Target, a DALR anticodon-binding domain-containing protein from Marinicrinis lubricantis: MSGRQGIGIKIHDLIERMESVIEQARSEHAGMSSKELATAAIRYYLLRFHLHTEVVFDLQQATEITGNTGVYVMYAHARAVSILNKARELGIQPSTIPNMPELKMEEVALLRHLSAWQETLYSASRQLAPHILCGYAYELAGLFNNFYANCPILKADDQHRTFRVWLTSKFQAILGDALHVLGLPAPERM

Starting design, a 64-residue minibinder: MEFEFSEEELSSFSEEAKKFFEEFKKLAHRFSEETAIVLKVLLKQLVGSGYLEEAKEIFRRRYR

This is the structural model for those sequences.
């Protein structure tokens, strides 16, 4: 890292650039500000590198909002919260394990990854390798988005709806834990 | 932590599957409550679909 003056100026410029990209992409301005999201996204970008890897800044990559990015992961968390809030308004609470319906492959894939959280946290902790948690969070968010796209949650029949709301609650909790360990916000709205 | 199965569920499992779930039940305290619940749901799905050996392998990998 360069001296205090140089790093501070360049980081501020990165944050401002990311803020602008996020501001242009948002359709809503509720919850976290574009600056708060930008700061978190830059932190996520820096965490993706292996601890001992030389970091070469690519300004264009550092300000992306697609793919393995902090914006992508945080948005998945906010989506889950939105679904759970709407479920609550409908009187559906994810408090216990429901009777299991026949599960789709997307539901099983999400369950598999969720079940690996504790082992993944242990592995990242032993290796002092936060990029492992970034990879976990990225894959988890992708699996949730795939589930969301292929498995109606709130419009499903009662048995599937109850299970899918429960599954969404476990996704929200575990992704929230991953974000927390990474020192990132777990936004409820974006 | 609740890991009980109904009599109907138990009657549908092979004897090997029942032994597996008894082992899981004994070792479930090793996991956080949230992880244990997710794992129980996954393992129940896999065993009920005829994938007992996969369920055993996943449990071994998660149990540390």
């Amino acid at each position: 890292m360069s001296g205090r003056q140089g790093i501070g100026i360049k980081i501020h410029d990165l944050i401002e650039r990311m803020e602008s990209v996020i501001e242009q992409a948002r359709s809503e301005h509720a919850g976290m500000s574009s600056k708060e999201l930008a700061t978190a996204a830059i932190r996520y970008y820096l965490l993706r590198f292996h601890l001992h890897t030389e970091v070469v800044f690519d300004l264009q990559q550092a300000t992306e909002i697609t793919g393995n990015t902090g914006v992508y992961v945080m948005y998945a968390h906010a989506r889950a919260v939105s679904i759970l809030n709407k479920a609550r308004e409908l009187g559906i609470q994810p408090s216990t394990i429901p009777n299991m319906p026949e599960l789709k492959m997307e539901e099983v894939a999400l369950l598999r990854h969720l079940s690996a959280w504790q082992e993944t946290l242990y592995s990242a902790s032993r290796q002092l390798a936060p990029h492992i948690l970034c990879g976990y969070a990225y894959e988890l968010a992708g699996l949730f988005n795939n589930f969301y796209a292929n498995c109606p949650i709130l419009k499903a029949d009662d048995q599937h709806r109850t299970f899918r709301v429960w599954l969404t609650s476990k996704f929200q909790a575990i992704l929230g834990d991953a974000l927390h360990v990474l020192g990132l916000p777990a936004p409820e709205r974006m | 932590m609740e890991f009980e199965f109904s009599e109907e569920e138990l009657s549908s499992f092979s004897e090997e599957a029942k032994k597996f779930f008894e082992e899981f039940k004994k070792l479930a305290h090793r996991f956080s409550e949230e992880t244990a619940i997710v794992l129980k749901v996954l393992l129940k799905q896999l065993v009920g679909s005829g994938y007992l050996e996969e369920a055993k392998e996943i449990f071994r990998r998660r149990y540390r």

The site is largely helical. It offers hydrophobic residues such as the target's Met100, Leu111, Phe163 and Trp166, alongside the charged Arg112, Glu119 and Lys170. Below, residues numbered up to 64 are the binder's, and higher numbers are the target's. All structures and binding outcomes here come from computation, not measurement.

## Mutant 1: along helix 3

What happens with Glu34 to Ile, Lys40 to Arg, Leu42 to Val and Lys44 to Met?

Prediction: The mutant is far less likely to bind, by the model, and finds no reliable placement. Isoleucine cannot keep Glu34's salt bridge to Lys170, and valine may fall short of Leu111 and Arg112, which Leu42 touches. The individual effects cannot be separated.

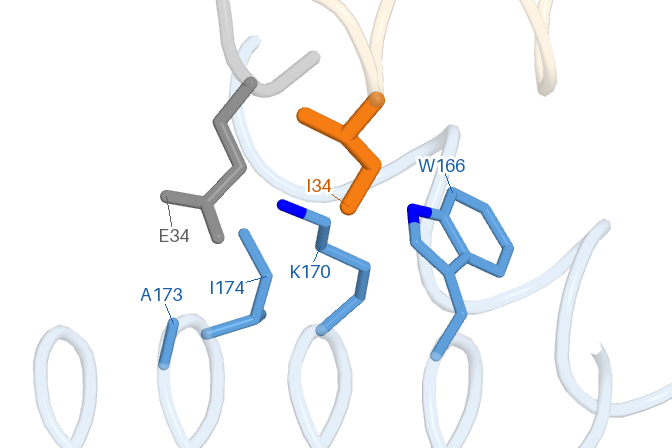
Glu34 to Ile near Lys170 and Ile174, with the old side chain gray, the new one orange and target residues blue. Dashes in these pictures mark polar contacts in a single prediction; only those that persist from model to model count as bonds in the text.

## Mutant 2: two aromatics and an amide

How about Phe31 to Trp, Val38 to Phe and Arg62 to Gln?

Prediction: The modelled interaction gets much weaker, leaving the docking uncertain. Val38 lies against Leu114, Ser115 and Lys170, where a ring may not fit. Tryptophan adds bulk beside Gln118, and glutamine lacks the charge that pairs Arg62 with Glu119.

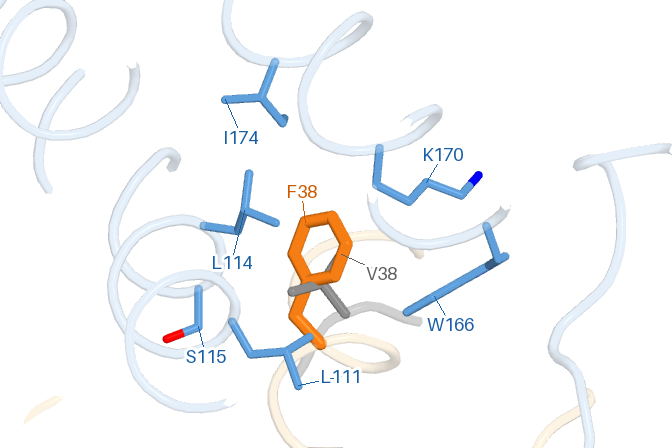
Val38 to Phe among Leu111, Leu114, Ser115 and Lys170.

## Mutant 3: from the loop into helix 3

What follows from Ser32 to Ile, Ile37 to Ala, Val41 to Ala and Gln45 to Asp?

Prediction: This is expected to be a far weaker binder, with no dependable arrangement. Ile37 rests on Ile97 and Trp166, and Val41 on Met100, Leu111, Phe163 and Trp166. Alanines probably leave this greasy surface underfilled, while aspartate puts a charge near Met100 and Leu103.

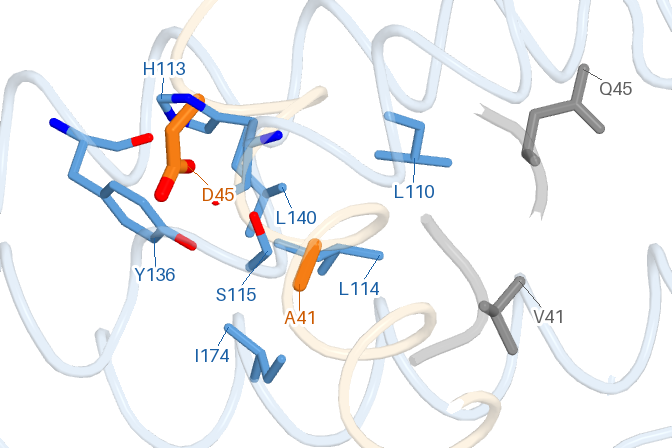
Val41 to Ala and Gln45 to Asp, laid onto the earlier pose, with Leu110, His113, Leu114 and Tyr136.

## Mutant 4: helices 3 and 4

What do Val41 to Leu, Glu54 to Pro and Arg62 to Gly do?

Prediction: Together they are predicted to be very harmful, and the model cannot settle on a complex. The side chains forming salt bridges from Glu54 to Arg112 and from Arg62 to Glu119 are gone. Proline and glycine may also destabilize helix 4.

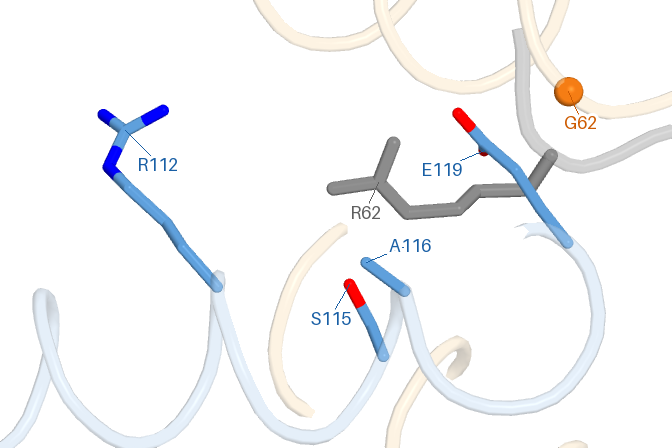
Arg62 to Gly, laid onto the earlier pose, beside Arg112, Ser115 and Glu119.

## Mutant 5: position 62

What about Arg62 to His alone?

Prediction: The modelled interaction gets weaker. Arginine hydrogen-bonds to Ser115 and the backbone of Arg112, touches Ala116 and pairs with Glu119. Histidine keeps only the bond to Ser115's backbone, presumably because it is shorter and mostly uncharged. Elsewhere, Leu39 meets Ser115 and Gln45 leaves Met100.

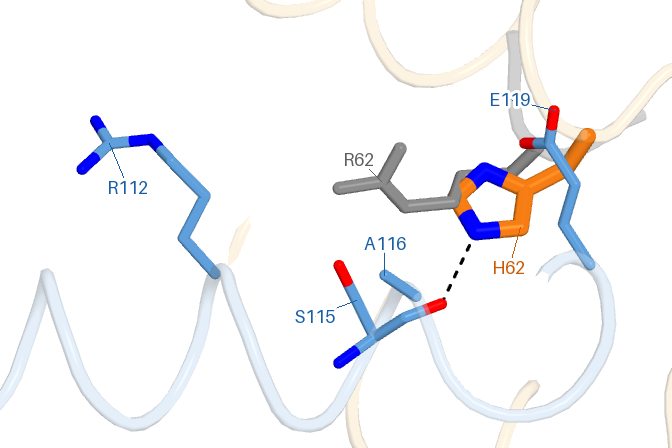
Arg62 to His beside Arg112, Ser115, Ala116 and Glu119.

## Mutant 6: position 63

Does Tyr63 to Leu, in helix 4, matter?

Prediction: The mutant is expected to be a stronger binder and becomes the running best. Neither side chain holds a lasting contact with the target, so contacts do not explain the gain. Leucine may suit the binder's own helix better.

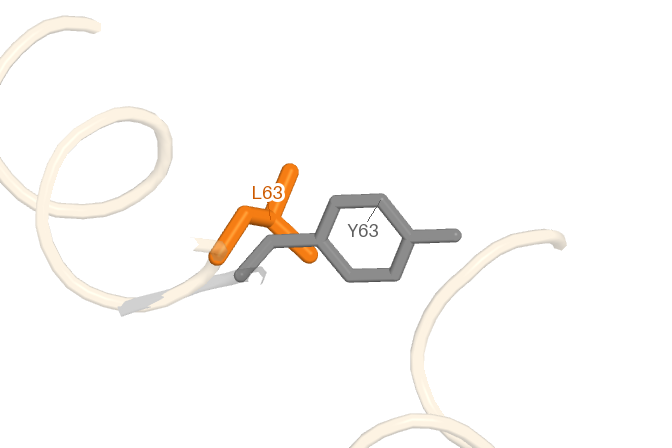
Tyr63 to Leu, with no target residue close enough to draw.

## Mutant 7: position 49

And Ser49 to Met, in helix 3?

Prediction: Binding becomes far less likely, by the model, which no longer places the binder with confidence. Ser49 has no persistent target contact to lose, so the cause is unclear. A longer side chain might disturb the fold.

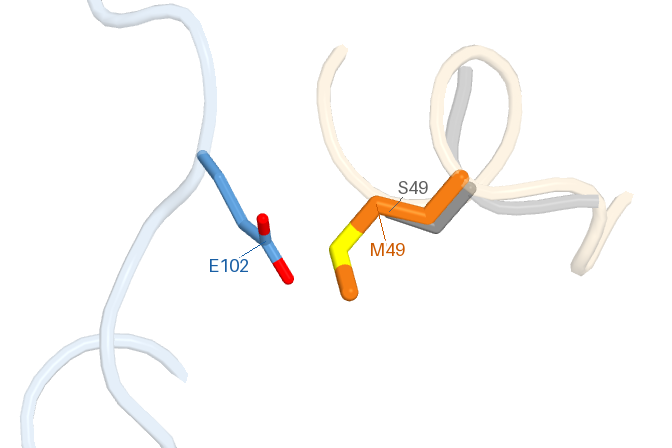
Ser49 to Met, laid onto the earlier pose, near Glu102.

## Mutant 8: position 31

What does one hydroxyl do, in Phe31 to Tyr?

Prediction: It is predicted to be very harmful. Both rings only graze Gln118 from the binder's loop, and Gln45 even gains contact with Val108. The contacts leave the drop unexplained.

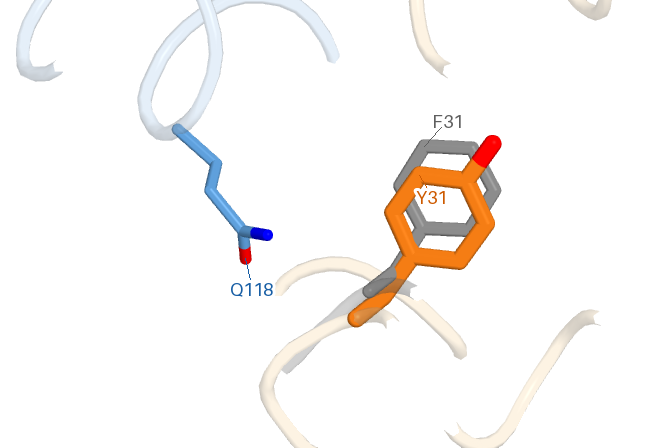
Phe31 to Tyr beside Gln118.

## Mutant 9: shifting charges

How do Glu34 to Asp, Ile37 to Glu, Lys44 to Met and Arg62 to Lys fare?

Prediction: The modelled interaction gets stronger, and all four carry forward. Asp34 keeps the salt bridge to Lys170. Where Ile37 offers only nonpolar contact, Glu37 still touches Ile97, hydrogen-bonds to Trp166 and also pairs with Lys170. Met44 brushes Met100. Lys62 loses Arg112 and Ala116 but holds Glu119 and Ser115's backbone. Elsewhere, Phe3 and Lys40 reach Ile97, and Thr35 gains a hydrogen bond to Gln118 as Arg30 loses one. No single mutation can take the credit.

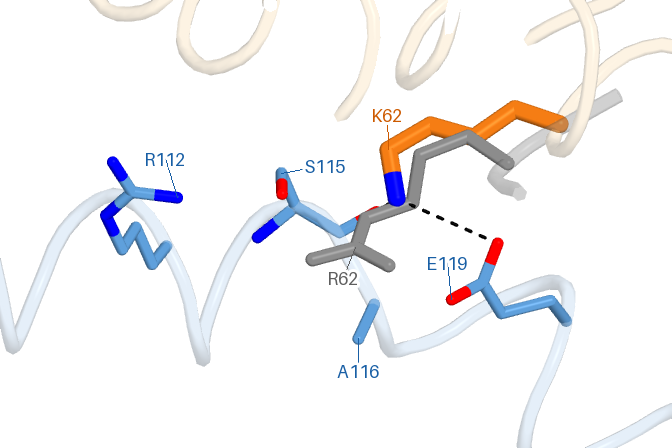
Arg62 to Lys beside Arg112, Ser115, Ala116 and Glu119.

## Mutant 10: three separate segments

What comes of Phe3 to Ile, Lys18 to Arg and Thr35 to Val?

Prediction: This mutant is more likely to bind, by the model, and is the new running best. Replacing threonine's hydroxyl with a methyl trades the bond to Gln118 for nonpolar contact with Trp117, and Arg30's backbone regains Gln118. Ile3 lets go of Ile97, position 18 stays off the interface, and Asp34 now sits near the like-charged Asp177. Val35 plausibly helps but is not tested alone.

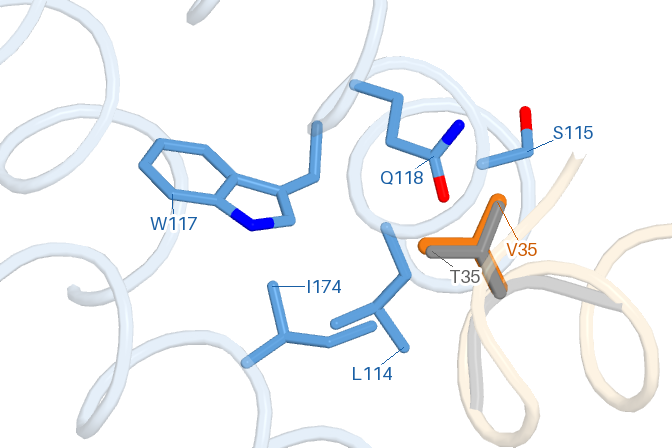
Thr35 to Val near Leu114, Trp117 and Gln118.

## Mutant 11: the loop and helix 3

What about Phe31 to Tyr, Glu37 to Ala, Leu42 to Ile and Leu46 to Ile?

Prediction: A much weaker binder is expected, with no trustworthy docking. Tyr31, already very harmful in the model on its own, may suffice. Alanine also forfeits Glu37's polar bonds, and the isoleucines change the shape presented to Leu111 and Arg112.

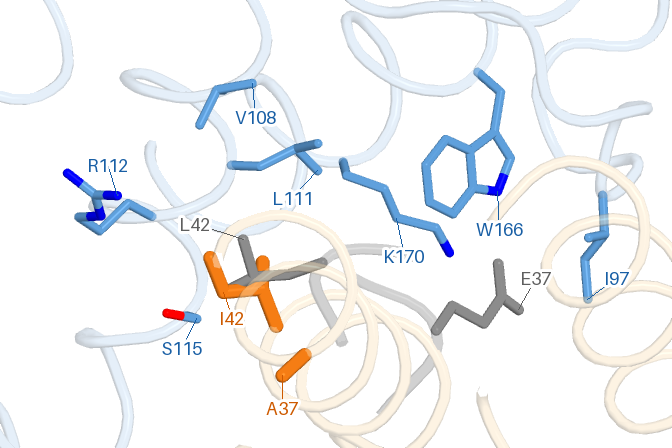
Leu42 to Ile and Glu37 to Ala, with Leu111, Arg112, Trp166 and Lys170.

## Mutant 12: the face of helix 3

What happens with Asp34 to Tyr, Val35 to Gln, Val38 to Gln and Leu46 to Glu?

Prediction: The modelled interaction weakens sharply, and no clear binding mode emerges. Tyrosine removes Asp34's charge pairing with Lys170. The glutamines put polar groups where valines touch Trp117, Leu111 and Leu114, probably outweighing any attraction between Glu46 and Arg112.

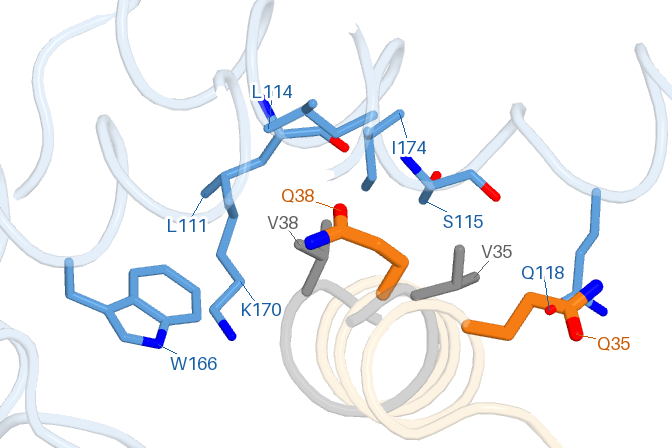
Val38 to Gln and Val35 to Gln, laid onto the earlier pose, with Leu111, Leu114 and Gln118.

## Mutant 13: position 30

Does Arg30 to Lys, in helix 2, make a difference?

Prediction: It is predicted to be harmless but no help, so Arg30 stays. Both residues bond to Gln118 through their backbone, which probably explains the tolerance.

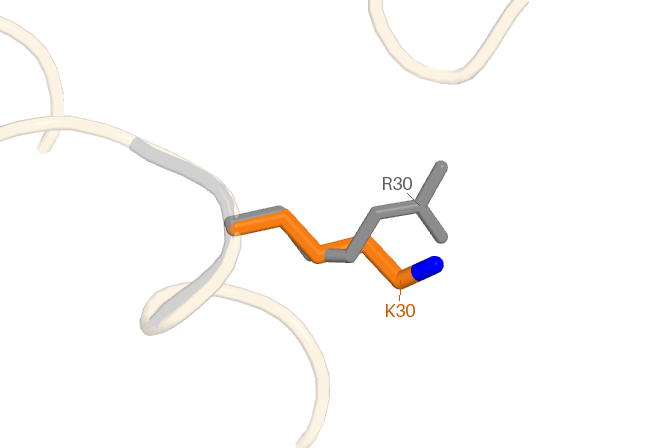
Arg30 to Lys, with no target residue close enough to draw.

## Mutant 14: changing polarity

How about Phe31 to Gln, Val41 to Leu, Gln45 to Leu and Leu46 to Asp?

Prediction: By the model, binding is much less likely and the binder's position uncertain. Leucine may crowd Val41's place among Met100, Leu111, Phe163 and Trp166, a reading that also fits Mutant 4. But Phe31 loses its ring too, and Gln45's fit against Met100, Leu103 and Val108 may change.

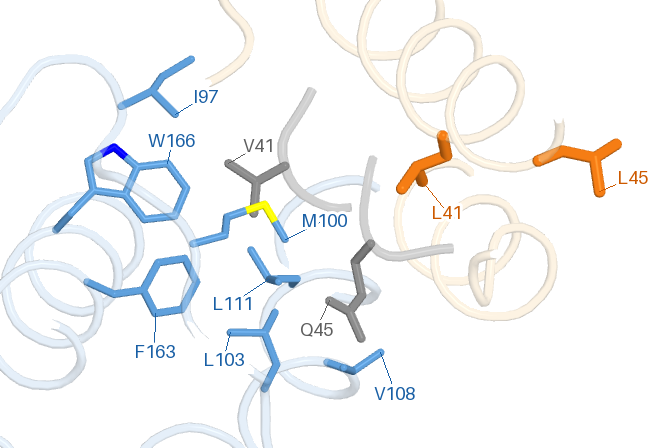
Gln45 to Leu and Val41 to Leu, laid onto the earlier pose, among Met100, Leu103, Leu111 and Phe163.

## Mutant 15: position 37

What does Glu37 to Leu do alone?

Prediction: The modelled interaction is about unchanged, and Glu37 stays. Leucine only skims Trp166 and Lys170, giving up the hydrogen bond, the salt bridge and the contact with Ile97. Those appear dispensable, perhaps because Asp34 can still pair with Lys170.

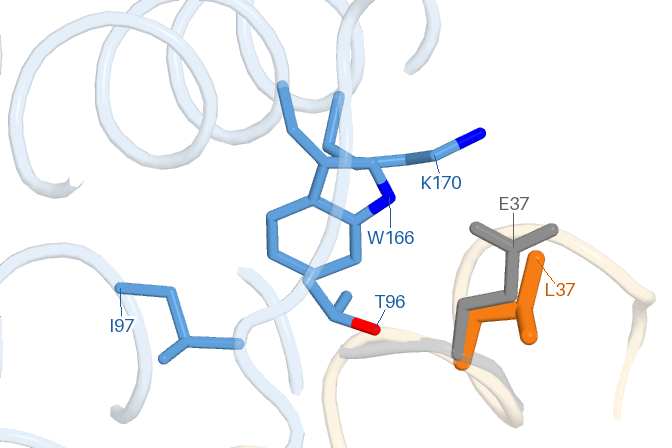
Glu37 to Leu near Ile97, Trp166 and Lys170.

## What this target wants

The overall best is Mutant 10, expected to be a far stronger binder than the start: MEIEFSEEELSSFSEEARKFFEEFKKLAHRFSEDVAEVLKVLLMQLVGSGYLEEAKEIFRRKLR

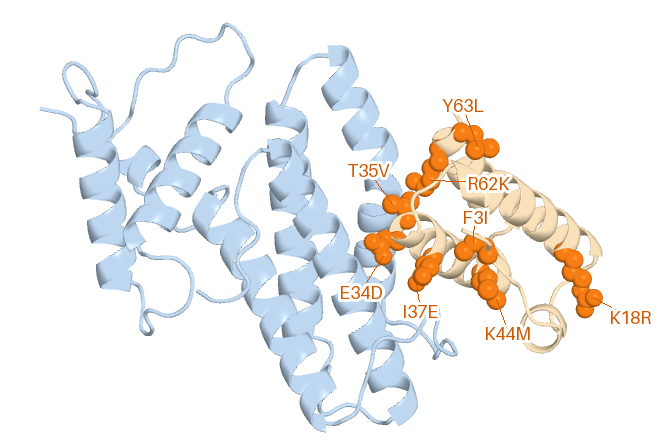
The final complex, target pale blue and binder pale orange, with side chains that differ from the start as orange spheres.

The predictions favor a hydrophobic stripe on the binder's helix 3: compact valines at 35, 38 and 41, with Leu42, covering the target's Trp117, Leu114, Leu111, Phe163 and Trp166. Gln45 extends this face to Leu103 and Val108. Complementary charges flank it, with acids at 34 and 54 for Lys170 and Arg112, and a long cation at 62 for Glu119. Binder residues 30 and 32 hold Gln118 through their backbones. Position 37 accepts glutamate or leucine, and 63 prefers leucine to tyrosine.

The predictions argue against Tyr31, Met49 and His62, each tested alone. They also disfavor resizing the valines at 38 and 41, making the stripe polar, or putting proline and glycine in helix 4, though that evidence comes only from combined mutations.